User: My target is a DUF2007 domain-containing protein from Flavobacteriales: MFKILARFNTVIEADIIKLLLESEGIESTVLDENLSYTIGSTFSQGIRLQVKDEDYEKALKIYRKSQDFHDNDLDC
My starting antibody Fv: VH: QVQLVESGAEVKKPGSSVKVSCKASGGSSRNNAISWVRQAPGQGPEWMGGIDLTFGAAKYAPKFQGRVTITADDFAGTVYMELSSLRSEDTAMYYCAKPLAGYTNGVLRVWGKGTTVTVSS VL: QSVLTQPPSVSAAPGQKVTISCSGSSSNIGGNLVSWYQQLPGTAPKLLIYDNDERPSGIPDRFSGSKSGTSATLGITGLQTGDEADYYCGTDGDSGSGNLVFGGGTKLTVL

This is the structural model for those sequences.
Amino acid sequence: MFKILARFNTVIEADIIKLLLESEGIESTVLDENLSYTIGSTFSQGIRLQVKDEDYEKALKIYRKSQDFHDNDLDC
Amino acid sequence: QVQLVESGAEVKKPGSSVKVSCKASGGSSRNNAISWVRQAPGQGPEWMGGIDLTFGAAKYAPKFQGRVTITADDFAGTVYMELSSLRSEDTAMYYCAKPLAGYTNGVLRVWGKGTTVTVSS
Amino acid sequence: QSVLTQPPSVSAAPGQKVTISCSGSSSNIGGNLVSWYQQLPGTAPKLLIYDNDERPSGIPDRFSGSKSGTSATLGITGLQTGDEADYYCGTDGDSGSGNLVFGGGTKLTVL
Repeated sequence: MFKILARFNTVIEADIIKLLLESEGIESTVLDENLSYTIGSTFSQGIRLQVKDEDYEKALKIYRKSQDFHDNDLDC
Repeated sequence: QVQLVESGAEVKKPGSSVKVSCKASGGSSRNNAISWVRQAPGQGPEWMGGIDLTFGAAKYAPKFQGRVTITADDFAGTVYMELSSLRSEDTAMYYCAKPLAGYTNGVLRVWGKGTTVTVSS
Repeated sequence: QSVLTQPPSVSAAPGQKVTISCSGSSSNIGGNLVSWYQQLPGTAPKLLIYDNDERPSGIPDRFSGSKSGTSATLGITGLQTGDEADYYCGTDGDSGSGNLVFGGGTKLTVL
């Protein structure tokens, strides 16, 4: 079973995180299917990176640290 | 510092709709997403849904699917939450909040001050 | 009823330690990261702990979090009268769904 870890605008961004996860021993897959439907709309799902369920918590922590999420998302 | 401000308090009649706005100000945020959470008096918070403007997707909690619509106006820099078919149990404080990060997490780092919606006859 | 179960209240004296529990299931806490929020009277919730045990900038280390199985725990040491608040746990409500769910809250009284 797999979970979506994150979405990206480009494959390059996803591949950077995939390599980071690989260095931590976590396998991941880049998904490039772009369309989904909701009621009354069509939207892009973006470039998605998925991991196995058992790796999800560790992978998400690694991803958040790599994005400098503490105060940097909230500061200039 | 990023700050979130909801539109002013509203008093509504049952059966009507309410549309609350949320505007971000100060600093910049690389996370382009907004969630909506409500809190009835004496109750815990309740996630209603959110929107990720980067991918143009809105997602709704099952309880609110069909009654809530979350949209954005990029020119105004504003996100809207509209709740239809109002009932007295919709009386609550309504918050917008920015998630910390990650596609599938709901960690809410920045919260607005909240706005009251009162539904009464 | 809240998907996540918390004790309705806890109390302790200033300087003491308290823990607040949050019980869920394999589909929420068991498979997802847990966050904790502090809500002082008359204010919006404030993020206190995320990712089970991480503190955002500005949160003192006397606040701690942990998770085991389908349960999470918030720990507060060196209690101060200013810690008197409602505390809520939160997590993804369904594995991979992205729907955030919260506990019903715990009122902490510092006596």
How does it sit?

Model: I mark heavy-chain residues H: and light-chain residues L:, numbering each chain sequentially; unprefixed residues are the target's. All structures here, and all gains or losses in binding, are computed rather than measured.

H:Leu100, H:Asn105 and H:Val107 of CDR-H3 gather around Arg64 on a target helix. Along that helix, L:Leu33 rests against Glu57, Leu60 and Lys61, while L:Asp51, L:Asp53, L:Glu54 and L:Lys67 form salt bridges with Arg64, Lys61, Lys65 and Glu57, respectively. H:Phe55 lies against Arg7 and Gly46.

User: What is the effect of H:arginine 30 to phenylalanine, H:phenylalanine 55 to isoleucine and L:leucine 33 to isoleucine?

Model: Strongly negative, by prediction. No reliable pose emerges. H:Arg30 has no steady contact to lose, but the other mutations replace a ring and a leucine that both touch the target. Beta-branched isoleucine may fit those sites poorly, though the three effects are inseparable.

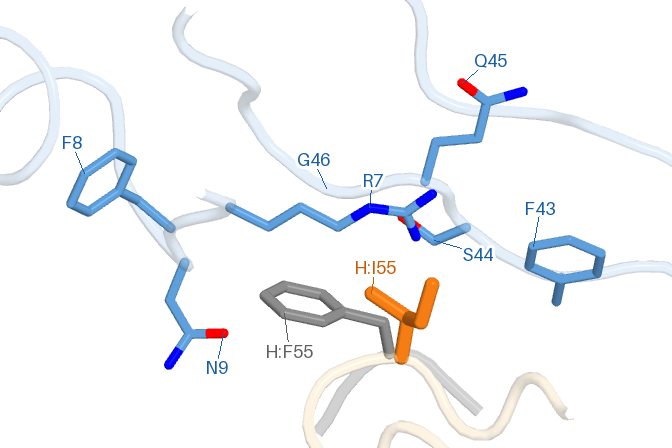
H:phenylalanine 55 to isoleucine, overlaid on the earlier pose near Arg7 and Gly46, with old side chains gray, new ones orange and target residues blue. Here and below, any dashes link polar atoms that lie close in one sampled model; the discussion ignores those that don't recur across predictions.

User: Suppose H:alanine 101 to glycine and H:glycine 106 to aspartate are introduced. What happens?

Model: Binding would likely improve greatly, and this becomes the incumbent. H:Ala101 only grazes Arg64, whereas glycine makes a backbone hydrogen bond to it. Position 106, previously without a steady contact, gains a salt bridge to the same arginine. H:Tyr103 also forms a backbone-to-backbone hydrogen bond with Leu5 on a target strand. Flexibility and complementary charge plausibly work together.

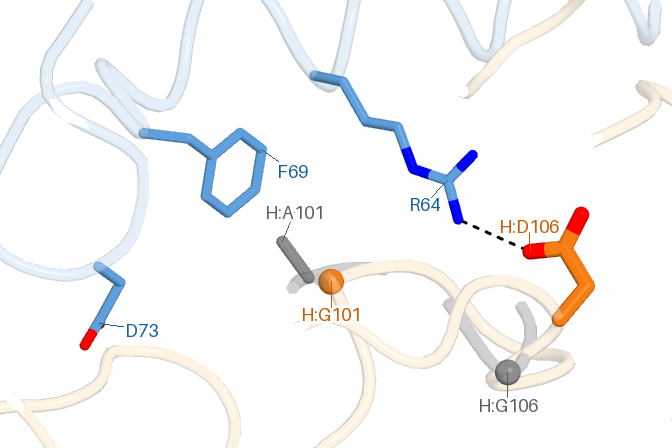
H:alanine 101 to glycine and H:glycine 106 to aspartate, with Arg64, Phe69 and Asp73.

User: Is H:tyrosine 103 to methionine with L:glutamate 54 to aspartate predicted to strengthen or weaken binding?

Model: Predicted to weaken it. Methionine keeps tyrosine's contacts with Ile4, Leu5 and Arg7 and adds Ala6; aspartate keeps the bridges to Lys61 and Lys65. However, the pose shifts. New bonds to Asp68 may not repay L:Leu33 leaving Leu60 and Lys61, or L:Gly31 losing its hydrogen bond to Lys3.

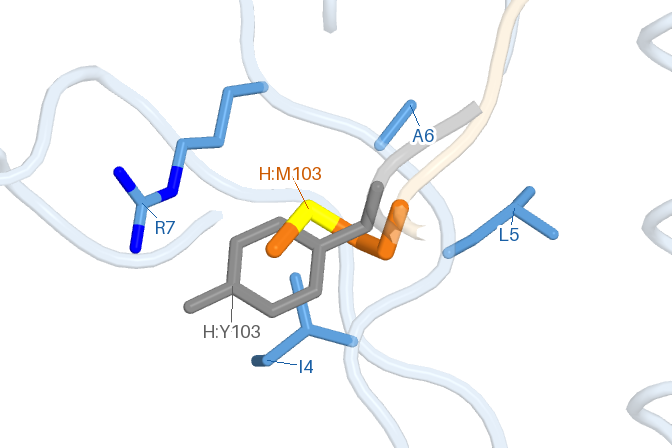
H:tyrosine 103 to methionine, with Ile4, Leu5, Ala6 and Arg7.

User: Does affinity rise or fall with H:threonine 54 to isoleucine, L:serine 95 to arginine and L:glycine 96 to lysine?

Model: Predicted affinity falls sharply. Position 54 skims Asn9 either way. The CDR-L3 residues originally brush Lys3; now L:Arg95 bridges to Asp53, L:Lys96 finds no steady partner, and L:Glu54 loses Lys61. Added positive charge near Lys3 may be unwelcome.

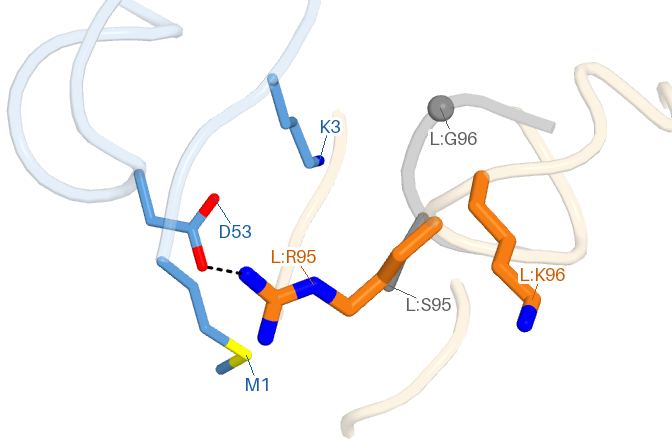
L:serine 95 to arginine and L:glycine 96 to lysine, with Met1, Lys3 and Asp53.

User: Would ordering H:threonine 54 to isoleucine, L:serine 97 to glycine and L:asparagine 99 to tyrosine give me a better binder?

Model: No, a much worse one is predicted, with no dependable pose. Of the original residues, only H:Thr54 even grazes the target, at Asn9, so contacts explain little. Both variants with H:Ile54 fare badly, making it a suspect without isolating it.

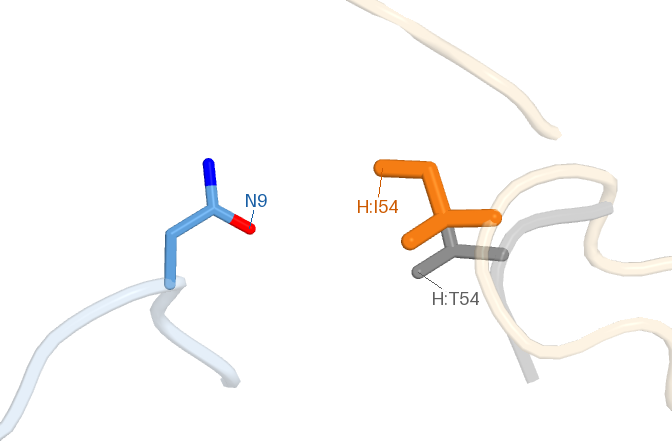
H:threonine 54 to isoleucine, beside Asn9.

User: If we make H:glycine 101 to alanine and L:asparagine 32 to glycine, do we lose affinity?

Model: Yes, modelled affinity falls. Alanine keeps the backbone bond to Arg64 and adds contact with Tyr63 and Gln67. L:Gly32 gives up asparagine's light touches on Lys3, Tyr56 and Glu57. The contacts offer no clear cause, though either mutation could alter its loop's preferred shape.

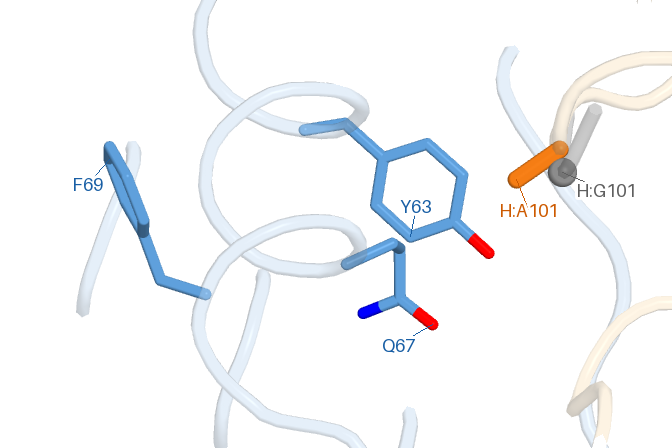
H:glycine 101 to alanine, with Tyr63, Gln67 and Phe69.

User: What is the effect of H:alanine 57 to isoleucine, L:aspartate 51 to glutamate and L:asparagine 99 to tyrosine?

Model: Positive, by prediction, so this is the new incumbent. H:Ile57 reaches Arg7, where alanine has no steady contact. L:Glu51 retains the Arg64 bridge and rests against Lys61, trading aspartate's backbone bond to that lysine for a hydrogen bond to His70. L:Tyr99, like the asparagine, has no steady partner. H:Phe55 exchanges Gly46 for Asn9, and L:Asp53 and L:Glu54 release Lys61. The longer reach at H:57 and L:51 plausibly outweighs those losses.

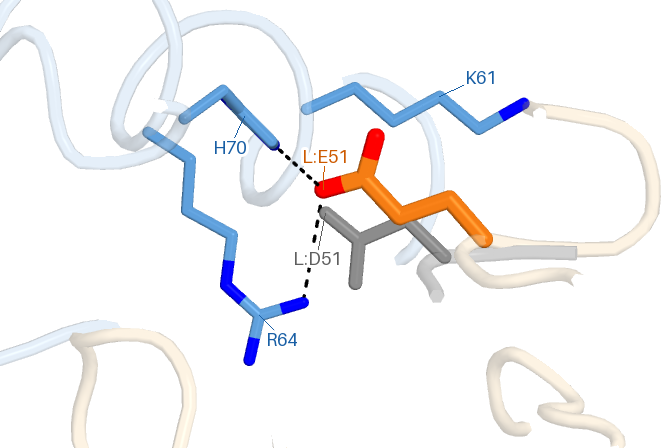
L:aspartate 51 to glutamate, with Lys61, Arg64 and His70.

User: Suppose we introduce L:asparagine 32 to tryptophan and L:glycine 96 to glutamate. What happens?

Model: Binding would probably weaken greatly. Tryptophan leans on Lys3 in place of asparagine's hydrogen bond, and position 96 goes from brushing Lys3 to bridging Arg7 and Arg48. But the binder repositions, losing the contacts of H:Phe55 with Asn9, H:Ile57 with Arg7 and H:Gly101 with Arg64. The new bridges apparently cannot compensate.

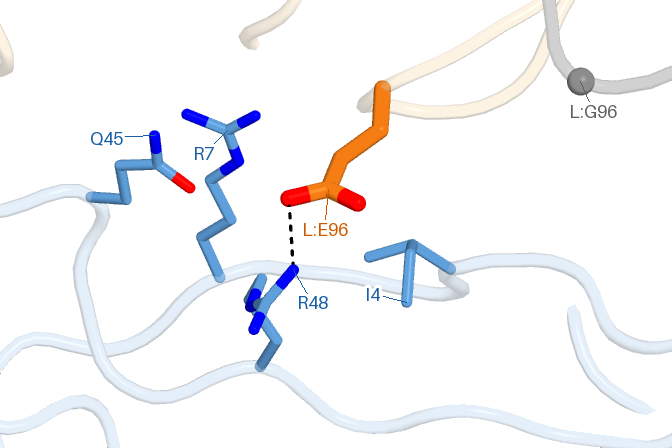
L:glycine 96 to glutamate, with the old binder overlaid on the new pose near Ile4, Arg7 and Arg48.

User: Should H:glycine 27 to serine with L:glycine 31 to valine strengthen or weaken binding?

Model: It is predicted to weaken it. Position 27 has no steady contact either way, L:Val31 preserves the backbone bond to Lys3, and H:Thr104 gains Leu60. The contacts leave this unexplained; replacing glycines might strain the loops.

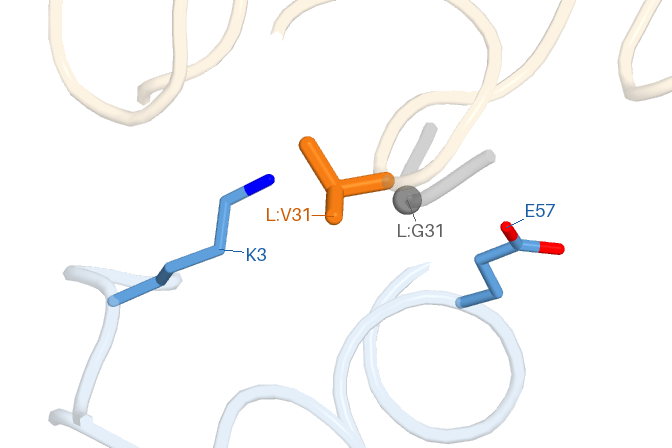
L:glycine 31 to valine, with Lys3 and Glu57.

User: Does H:serine 29 to asparagine with H:aspartate 106 to glutamate gain or lose affinity against the incumbent?

Model: It loses a great deal of computed affinity. Position 29 gives up only a glancing contact with Asp73, but H:Glu106 no longer bridges to Arg64, despite keeping the charge. L:Asn52 also loses its hydrogen bond to Glu57, while H:Tyr103 and H:Thr104 gain bonds to Arg7 and Tyr56. Side-chain length seems to matter at 106.

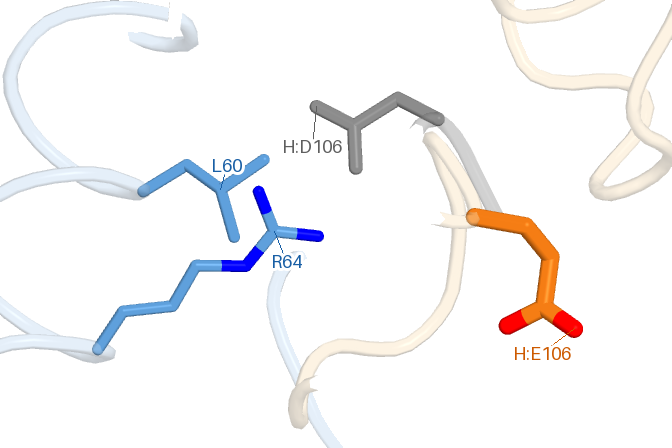
H:aspartate 106 to glutamate, with Leu60 and Arg64.

User: Would ordering H:glycine 101 to alanine with L:leucine 33 to arginine improve on what I have?

Model: No, the prediction is a far worse binder with no trustworthy pose. H:Gly101 bonds to Arg64, but alanine manages that too in an earlier variant. Suspicion therefore leans toward L:Arg33, which brings a long, positive side chain to leucine's site against Glu57, Leu60 and Lys61.

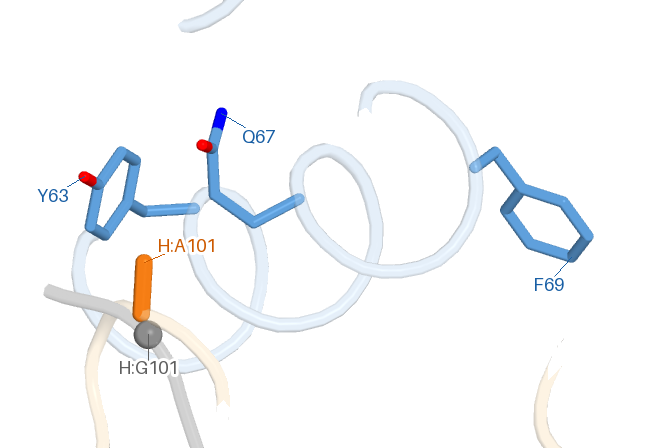
H:glycine 101 to alanine, with Tyr63, Gln67 and Phe69.

User: If we make H:arginine 109 to lysine and L:glutamate 51 to aspartate, do we lose affinity?

Model: Yes, predicted affinity drops. H:Arg109 bridges Asp71 and Asp73, whereas lysine holds neither, perhaps for lack of arginine's broad guanidinium group. L:Asp51 keeps Arg64 and regains its backbone bond to Lys61, but loses His70. Bridges from H:Asp52 to Arg7 and L:Asp53 to Lys61 appear, seemingly without offsetting the losses.

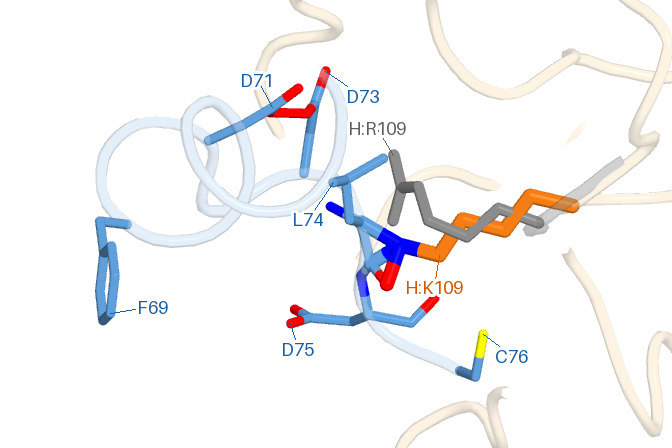
H:arginine 109 to lysine, with Phe69, Asp71 and Asp73.

User: What is the effect of H:serine 29 to asparagine, H:aspartate 106 to serine and L:glycine 96 to arginine?

Model: Strongly negative, as modelled. Position 29 again leaves Asp73, and neutral H:Ser106 loses the Arg64 bridge. Position 96, formerly brushing Lys3, now reaches Met1 and Asp53. The pose changes, taking H:Tyr103 from Ile4 and Leu5 to Leu60 and Arg64. This fits a need for H:Asp106, although both replacements tried there come with H:Asn29.

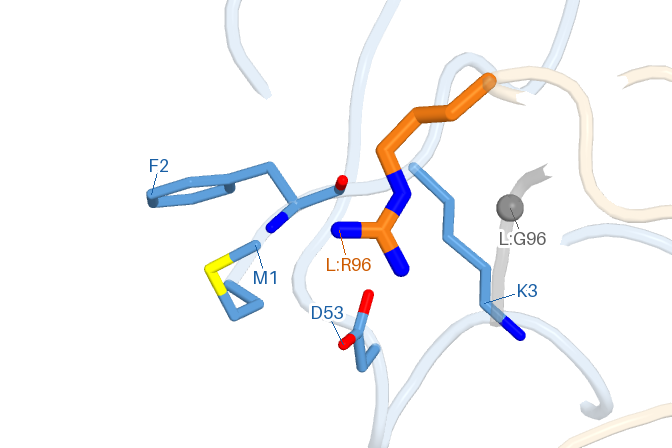
L:glycine 96 to arginine, with the old binder overlaid on the new pose near Met1, Lys3 and Asp53.

User: Suppose we introduce H:serine 28 to threonine, H:isoleucine 57 to leucine and H:leucine 100 to lysine. What follows?

Model: Binding would probably weaken severely, and the pose is unresolved. In the incumbent, H:Ser28 skims Asp71 and Asp73, H:Ile57 touches Arg7, and H:Leu100 nestles against Arg64, Phe69 and His70. Lysine is my inferred culprit, since it puts positive charge beside an arginine and a hydrophobic ring.

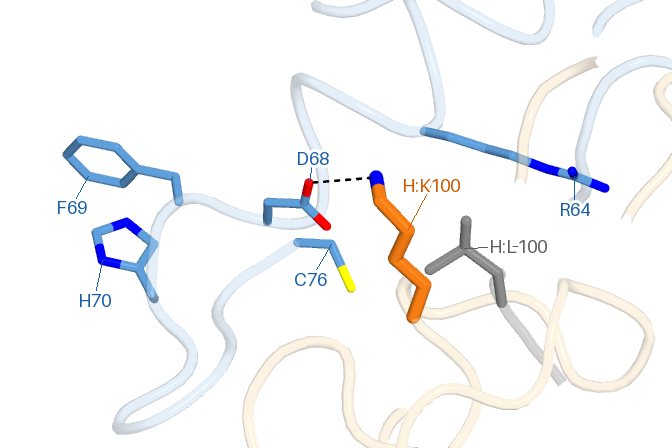
H:leucine 100 to lysine, with Arg64, Phe69 and His70.

User: Is L:asparagine 32 to aspartate with L:tyrosine 50 to tryptophan predicted to strengthen or weaken binding?

Model: Predicted to weaken it greatly, leaving no convincing pose. L:Asn32 hydrogen-bonds to Lys3, and framework L:Tyr50 lies against His70. Aspartate might suit Lys3 but repel nearby Glu57, while tryptophan may be too bulky. Either could be responsible.

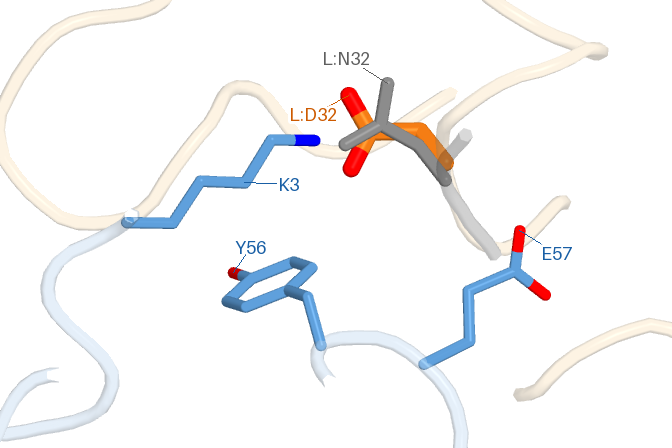
L:asparagine 32 to aspartate, with Lys3, Tyr56 and Glu57.

User: Does H:glycine 101 to serine with L:leucine 33 to phenylalanine gain or lose affinity?

Model: It is expected to lose much affinity, and no pose can be trusted. Serine may restrict the backbone that bonds to Arg64, while phenylalanine may crowd leucine's place against Glu57, Leu60 and Lys61.

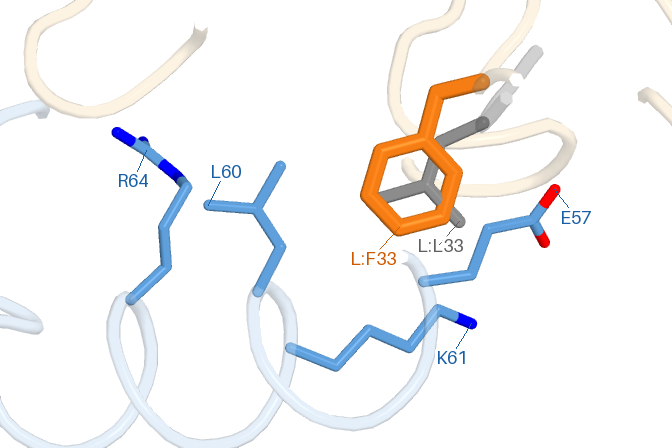
L:leucine 33 to phenylalanine, with Glu57, Leu60, Lys61 and Arg64.

User: Which design is best overall?

Model: The incumbent, carrying H:Ile57, H:Gly101, H:Asp106, L:Glu51 and L:Tyr99. It is predicted to bind far better than the start, with moderate confidence in its interface.
Its sequence: VH: QVQLVESGAEVKKPGSSVKVSCKASGGSSRNNAISWVRQAPGQGPEWMGGIDLTFGIAKYAPKFQGRVTITADDFAGTVYMELSSLRSEDTAMYYCAKPLGGYTNDVLRVWGKGTTVTVSS VL: QSVLTQPPSVSAAPGQKVTISCSGSSSNIGGNLVSWYQQLPGTAPKLLIYENDERPSGIPDRFSGSKSGTSATLGITGLQTGDEADYYCGTDGDSGSGYLVFGGGTKLTVL

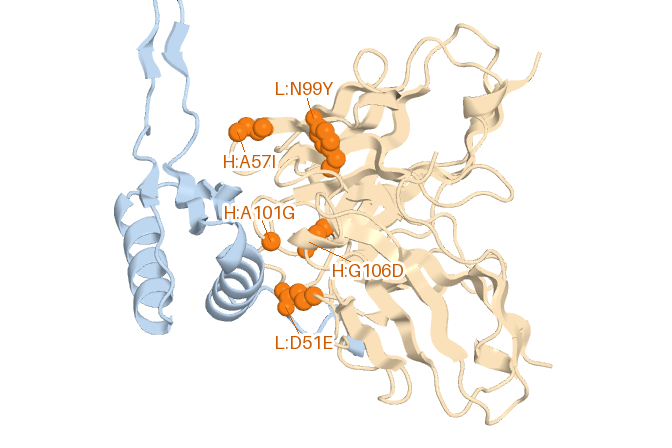
The final complex, with the target pale blue, the binder pale orange and side chains that differ from the start as orange spheres.

User: What does this target want from a binder?

Model: The predictions favor surrounding Arg64 with a short acid at H:106, a longer one at L:51, glycine's backbone at H:101 and hydrophobic leucine at H:100. On the same helix, they favor leucine at L:33, with L:Asn52 and L:Lys67 bonding to Glu57.

Along the target's first strand, the preferred design uses H:Tyr103 to pair with the Leu5 backbone, hydrophobic H:Phe55 and H:Ile57 against Arg7, and L:Gly31 and L:Asn32 to hydrogen-bond to Lys3. Toward the C-terminus, H:Arg30 meets Gln67 and Phe69, L:Tyr50 meets His70, and H:Arg109 bridges Asp71 and Asp73.

They disfavor variants that replace L:Leu33, L:Asn32, H:Gly101 or H:Asp106, put charge at L:96 or H:100, or win new salt bridges while displacing the pose. Even conservative swaps deserve caution. Because every variant combines mutations, these individual preferences remain inferences.